Side-chain replacements in a minibinder for a Nocardia oxidoreductase

The target is an LLM class flavin-dependent oxidoreductase from Nocardia.

Target sequence: MRDARPIALGWVHPESSCPDWDVARVRRLAERLGYRLVWAPEVGLIPLADQVRAAGADTVIAPTTEHFDFLTLNSVMSVADVEIVNPRVSFSRWATGSQPERDR

Starting binder sequence: PTEEERKLIEAEKTAKQLKRMAKLFVEATREAKKAGESPEVKRKRIKTYKMIQKLYLENFARKTDNKELIEEAREAIEKAKKELNELEQ

In silico complex, binder last:
């Protein structure tokens, strides 16, 4: 049976000091929230927001906000929600007509 | 450069980036309002920007021991927060 869950794009900055742990905690959050997790195929070559669109992802999941510079985070929020593992916070995208939603 | 010099250079760079972030978020909110963003979406944008500013400042304060640079970043973020509050009305 094909996985019909919504897609989340996992994002761990390539300079992470603990990449295996970061990958693991992103994977755990994706599972808890009911997402099918895919990973960004290219690091640094394509803007992250474009990778989100290409993957058809509804959400980006990252370990902390330190994995984004603020310009990247702002641009991703034009096209997707952002879920942060630690501290556990959710950022809703800027999409026109969206209603505030806290619980998924 | 020495380890202390490298740490100071990185902290100065980060503080400058936080100040840029604070100004960018105010400008982005002003532009979205000018473009006709609904009041409800505007409130969500402002709430989100405040949370992002808080998290980035906390990360900076945890990772640097230069209190002067931390205070500079905090002051810029507080100024931006006041401007965001004004735009919310």
């Amino acid at each position: 049976m094909r996985d019909a869950r919504p897609i989340a794009l996992g994002w761990v900055h390539p300079e992470s000091s603990c990449p295996d742990w970061d990958v693991a905690r992103v994977r755990r959050l994706a599972e808890r929230l009911g997402y099918r997790l895919v990973w960004a195929p290219e690091v640094g070559l394509i803007p992250l927001a474009d990778q989100v669109r290409a993957a058809g992802a509804d959400t980006v999941i990252a370990p902390t906000t330190e994995h984004f510079d603020f310009l990247t985070l702002n641009s991703v929020m034009s096209v997707a929600d952002v879920e942060i593992v630690n501290p556990r916070v959710s950022f809703s995208r800027w999409a026109t007509g969206s209603q505030p939603e806290r619980d998924r | 450069p020495t380890e202390e010099e490298r740490k100071l250079i990185e902290a100065e760079k980060t503080a400058k980036q936080l100040k840029r972030m604070a100004k960018l978020f105010v400008e982005a909110t002003r532009e979205a309002k000018k473009a006709g963003e609904s009041p409800e979406v505007k409130r969500k944008r402002i709430k989100t920007y405040k949370m992002i500013q808080k998290l980035y400042l906390e990360n900076f304060a945890r990772k640097t021991d230069n209190k002067e640079l931390i205070e500079e970043a905090r002051e810029a973020i507080e100024k931006a927060k006041k401007e965001l509050n004004e735009l919310e009305q």

All structures and binding changes described here are computed predictions, not laboratory measurements.

The first round puts tryptophan in place of Glu40 and leucine in place of Thr48, both in the binder's second helix. The predicted result is a large loss of binding relative to the starting design, which serves as the reference until a variant surpasses it. Glu40 has no steady contact with the target, whereas Thr48 rests against the target's Met77 and Trp94. The variant cannot be placed reliably on the target, and neither replacement can be blamed alone. Both are dropped.

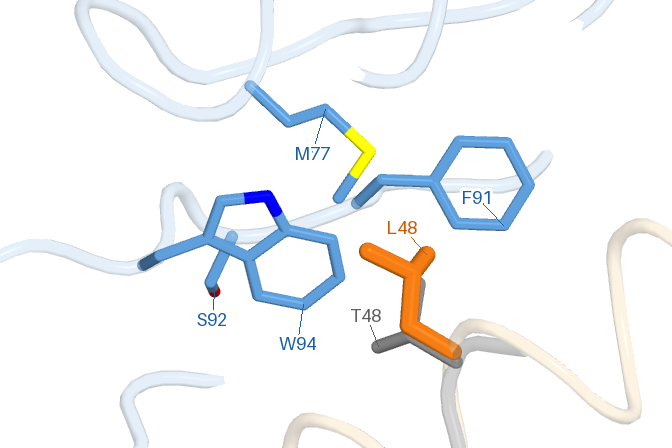
Leucine in place of Thr48 near target Met77, Phe91 and Trp94, with the old side chain gray, the new one orange and target residues blue. Only one of the repeated predictions is pictured each time, with dashes for its possible hydrogen bonds; the text goes by what most predictions agree on, which may be fewer bonds.

In terms of predicted binding, glutamate in place of Gln17, in the binder's first helix, is neither a gain nor a loss. Either side chain only grazes the target's Phe70, which may be why the added charge matters little. Elsewhere, binder Met51 gains contact with target Val89, while binder Asn59 loses its hydrogen bond to target Thr65. The reference stays as it is.

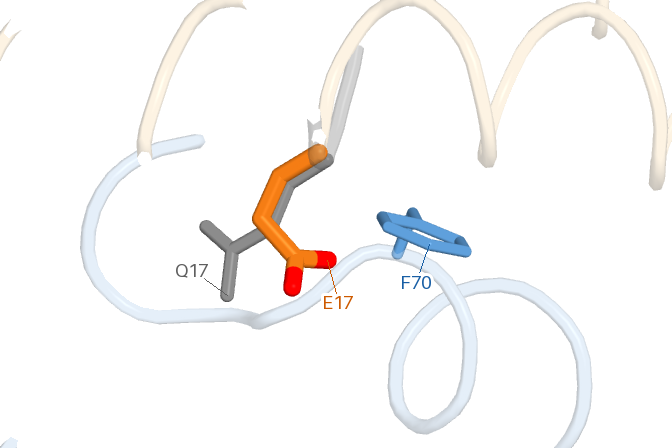
Glutamate in place of Gln17, beside target Phe70.

Next the first helix is modified with phenylalanine in place of Leu24, and predicted affinity rises sharply. Leucine touches only the target's Phe70, but the ring also reaches Leu71 and Asn74, suggesting that a broad aromatic side chain covers this largely nonpolar patch more fully. Binder Phe25 and Val41 also pick up contacts with target Phe70 and Trp94, respectively. The gain comes even though binder Lys44 leaves target Ser92 and binder Arg62 loses its salt bridge to target Glu66. This variant becomes the reference.

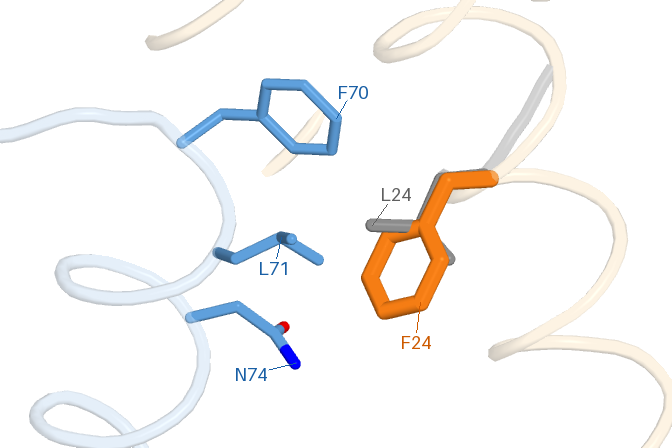
Phenylalanine in place of Leu24, with target Phe70, Leu71 and Asn74.

If valine is put in place of both Phe24 and the second helix's Met51, the binder is expected to bind worse. Val24 keeps the contact with target Phe70 but gives up Leu71 and Asn74, although binder Phe25 now meets Asn74. Val51 lies against target Phe91, as methionine does. The shorter reach at position 24 is a plausible cause, but this round does not separate the two replacements. Neither is kept.

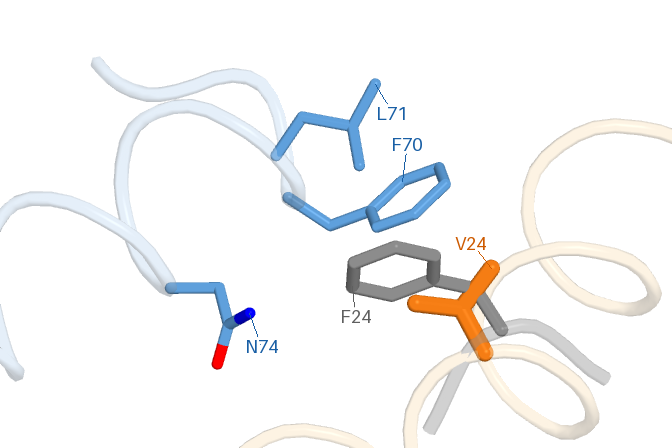
Valine in place of Phe24, with target Phe70, Leu71 and Asn74.

Binding is next examined with threonine in place of Arg45 and tyrosine in place of Met51, and the computed result is a large loss. In the reference, these second-helix residues lie against the target's Trp94 and Phe91, respectively. Long, flexible side chains can adapt to aromatic surfaces in ways that a short threonine or a rigid ring may not. The variant has no trustworthy bound structure in which to check that idea, and the reference stands.

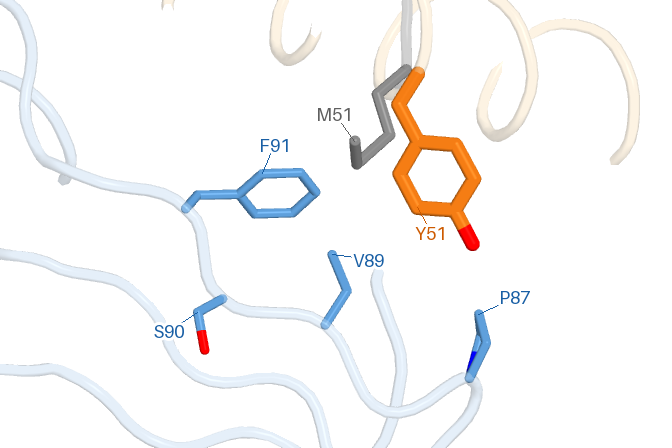
Tyrosine in place of Met51, near target Pro87, Val89 and Phe91.

For modelled binding, leucine in place of both Met21 and Phe24 is a long step backward. Both reference residues meet the target's Phe70, and the variant finds no dependable position on the target. Giving up the ring at 24 probably contributes. Yet the starting design has a defined interface with Leu24, so the branched leucine at 21 may add a cost of its own. The pair is discarded.

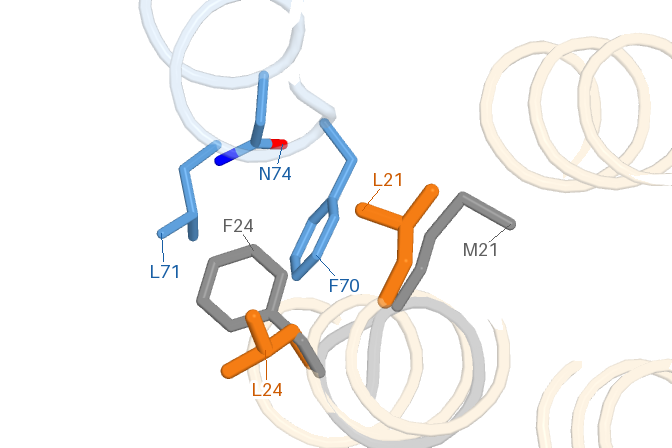
Leucine in place of Met21 and Phe24, with target Phe70, Leu71 and Asn74.

The second helix then receives serine in place of Val41 and aspartate in place of Asn59, and predicted affinity rises. Val41 leans on the target's Trp94, whereas serine only brushes its Ala95. Asn59 hydrogen-bonds to target Thr65 and touches Glu66; aspartate loses that bond and sets a negative charge beside the negative Glu66. Binder Leu55 does gain a nonpolar contact with target Pro87, but overall the contacts do not explain the improvement. Both replacements enter the new reference, with neither credited alone.

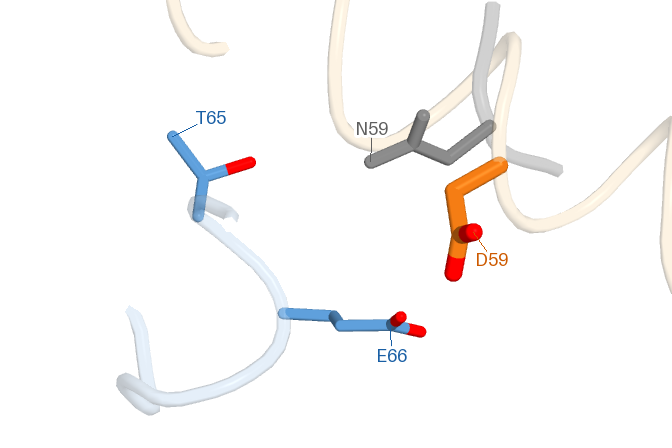
Aspartate in place of Asn59, beside target Thr65 and Glu66.

With asparagine in place of Thr48, the binder is expected to bind about equally well. Threonine touches the target's Met77, Phe91 and Trp94. Asparagine keeps the first two and exchanges Trp94 for a hydrogen bond to the backbone of target Ser92. The binder also shifts, bringing its Ile52 against target Met77. These gains and losses seem to cancel, and the reference keeps Thr48.

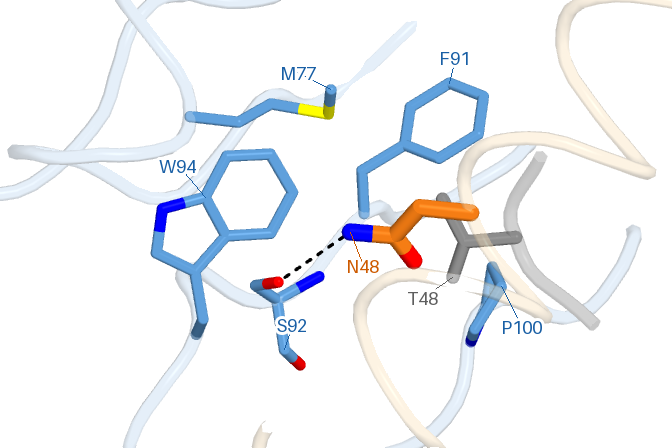
Asparagine in place of Thr48, among target Met77, Phe91, Ser92 and Trp94.

The next round examines isoleucine in place of the binder's Phe24, and the prediction is a large loss of binding. Where the ring spans target Phe70, Leu71 and Asn74, the variant yields no reliable complex at all. Because this replacement comes alone, it indicates that hydrophobic character is not enough here, and that the ring's size or flat shape probably matters. Phe24 stays.

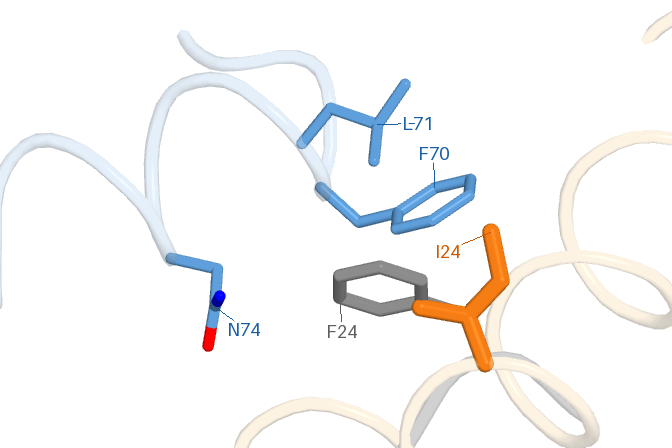
Isoleucine in place of Phe24, with target Phe70, Leu71 and Asn74.

In terms of computed binding, glutamine in place of Tyr49, in the second helix, is a major setback. Tyrosine both hydrogen-bonds to the target's Asn74 and rests against its Trp94. Glutamine can form hydrogen bonds too, but it is shorter and has no ring, so it may be unable to serve both partners. No convincing bound arrangement emerges, and Tyr49 is retained.

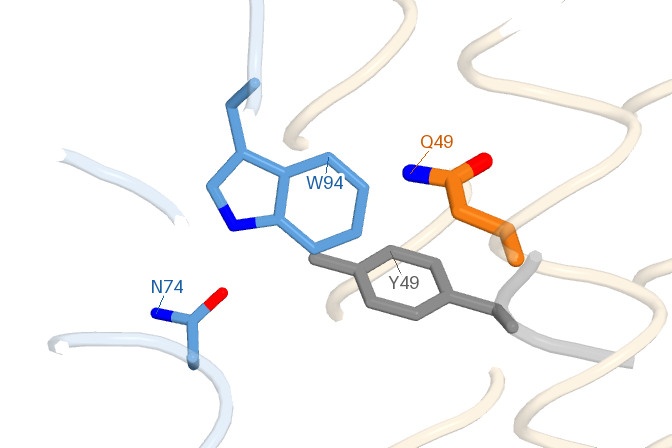
Glutamine in place of Tyr49, with target Asn74 and Trp94.

The binder is next modified with lysine in place of Arg20 and glutamine in place of Leu55, and its predicted affinity falls steeply. In the reference, Arg20 on the first helix touches target Phe70, and Leu55 on the second touches target Pro87. Lysine keeps the charge but lacks arginine's flat end group, while glutamine brings a polar amide to a nonpolar contact. Either could be costly, and the variant's placement is too uncertain to say more. Neither is carried forward.

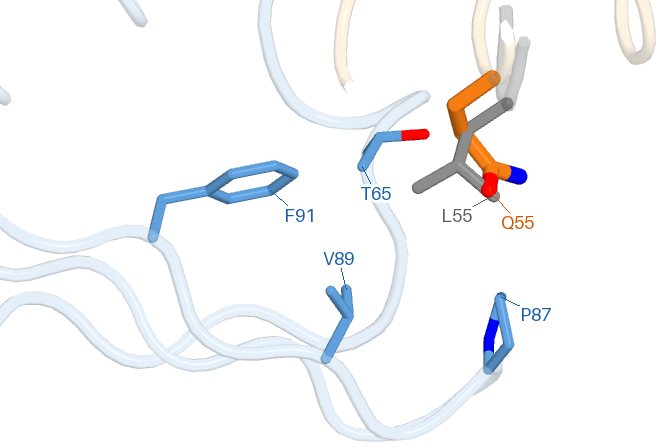
Glutamine in place of Leu55, near target Thr65, Pro87, Val89 and Phe91.

If valine goes in place of Met21 and glutamine in place of Tyr49, the binder is predicted to bind far worse. The original residues engage the target's Phe70, Asn74 and Trp94, and the variant has no well-defined place on that surface. Since Gln49 alone already brings a large loss, this round says little about Val21. The reference is unchanged.

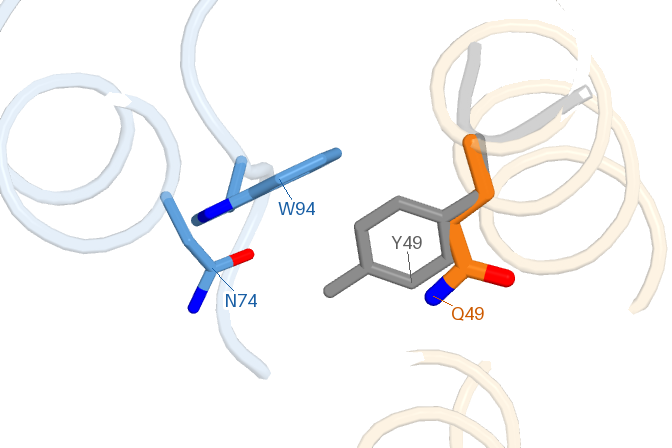
Glutamine in place of Tyr49 in the paired variant, beside target Asn74 and Trp94.

Testing valine in place of Tyr56 and arginine in place of Asp59, both in the second helix, gives a large loss in predicted binding. Tyr56 hydrogen-bonds to the backbone of target Thr65 and Phe68 and nestles against Thr65 and Phe70. Valine's side chain cannot make those bonds. Arginine might be expected to suit the target's Glu66 better than aspartate does, but no reliable complex is available to show a salt bridge. Losing tyrosine is the likelier cause, though it is not isolated, and both replacements are dropped.

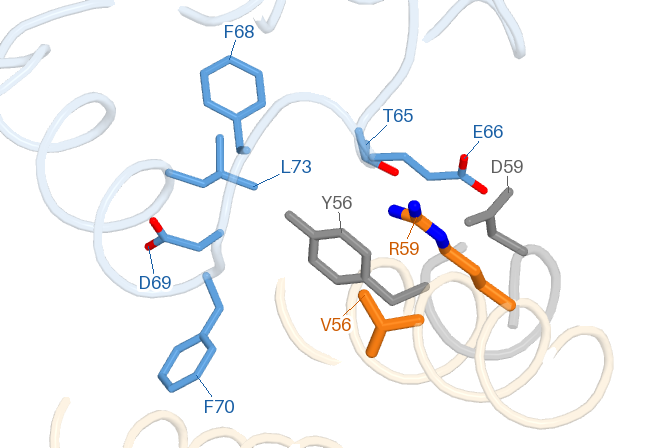
Valine in place of Tyr56 and arginine in place of Asp59, near target Thr65, Glu66, Phe68 and Phe70.

As for modelled binding, glutamate in place of Ser41 with phenylalanine in place of Tyr49 is a large step back. Glu41 makes fuller contact with target Ala95 than serine does. Phe49 still meets target Trp94 but, lacking a hydroxyl, loses the hydrogen bond to Asn74. Together with the Gln49 result, this suggests that position 49 needs both ring and hydroxyl, although Glu41 may share the blame. The reference holds.

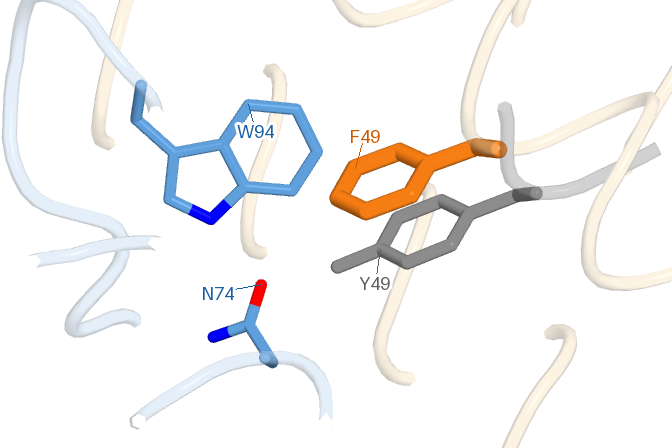
Phenylalanine in place of Tyr49, with target Asn74 and Trp94.

The second helix next takes asparagine in place of Thr48 and methionine in place of Ile52, and computed affinity rises. Asn48 again trades target Trp94 for a hydrogen bond to the Ser92 backbone. Ile52 touches the target's Leu73 and Phe91, while the longer, unbranched methionine also reaches Phe70 and Met77, apparently filling this hydrophobic patch better. Binder Phe25 loses its contact with Phe70. Asn48 alone makes little difference against the same reference, so the gain points to Met52, possibly in cooperation with Asn48. Both join the reference.

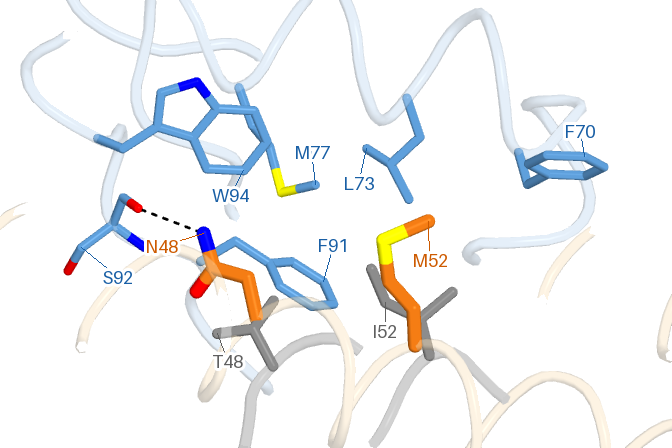
Asparagine in place of Thr48 and methionine in place of Ile52, among target Phe70, Leu73, Met77, Phe91 and Ser92.

Given phenylalanine in place of Met21 and arginine in place of Lys63, the binder is expected to bind far worse. Phe21 still touches target Phe70, and binder Phe25 returns to it, but binder Phe24 loses target Leu71, perhaps through crowding. On the second helix, Lys63 forms a salt bridge with target Glu66, whereas arginine makes no lasting contact despite having the same charge. Either change could account for the loss, and neither is kept.

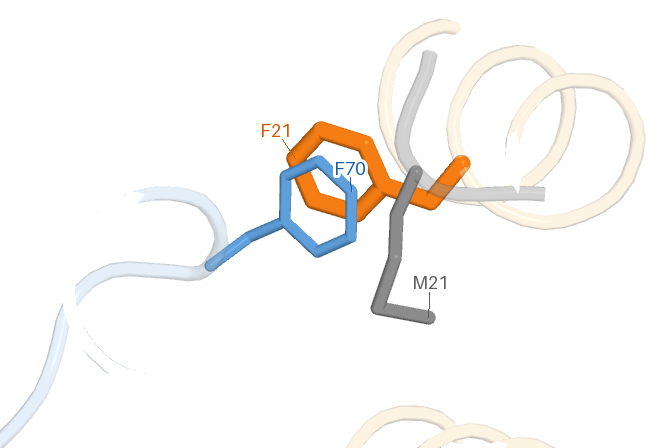
Phenylalanine in place of Met21, beside target Phe70.

Binding is then examined with serine in place of Met21 and isoleucine in place of Lys44, and the predicted result is a loss. Serine remains against target Phe70 but offers it less nonpolar surface. On the second helix, Lys44 lies along target Trp94 in the reference, while isoleucine meets Ser92 instead. Poorer coverage of either aromatic residue could be responsible. The reference is retained.

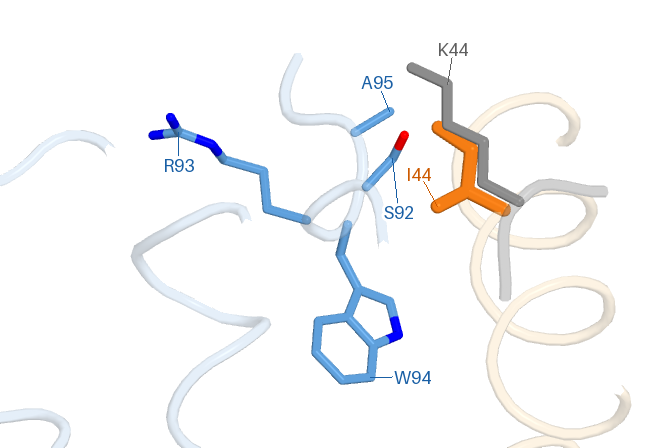
Isoleucine in place of Lys44, near target Ser92, Arg93, Trp94 and Ala95.

The best design overall is this last reference, which carries Phe24, Ser41, Asn48, Met52 and Asp59. It is predicted to bind far better than the starting design, and its interface is modelled with confidence.

Final binder sequence: PTEEERKLIEAEKTAKQLKRMAKFFVEATREAKKAGESPESKRKRIKNYKMMQKLYLEDFARKTDNKELIEEAREAIEKAKKELNELEQ

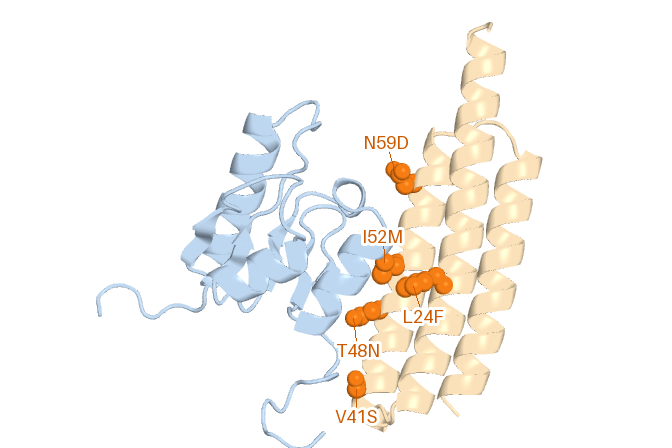
The whole final complex, with the target pale blue, the binder pale orange and the side chains that differ from the start as orange spheres.

The predictions favor a binder that covers the target's nonpolar surface around Phe70, Leu73, Met77, Phe91 and Trp94 and adds well-placed hydrogen bonds. The clearest preferences are phenylalanine at binder position 24, spanning target Phe70, Leu71 and Asn74, and tyrosine at 49, bridging target Asn74 and Trp94. A long, flexible methionine at 52 is favored alongside asparagine at 48. Paired replacements give less direct support for keeping the binder's Tyr56 for its bonds to the target backbone, Lys63 for its salt bridge, Met21, Met51 and Leu55 for nonpolar contact, and Lys44 and Arg45 along target Trp94. Binder Ser41 and Asp59 are favored together, for reasons that remain unclear.

The predictions argue against smaller aliphatic side chains at 24 and against giving up the ring or hydroxyl of either interface tyrosine. They also counsel caution with replacements that look conservative, since variants that include an exchange of lysine and arginine, or leucine at 21, fare poorly.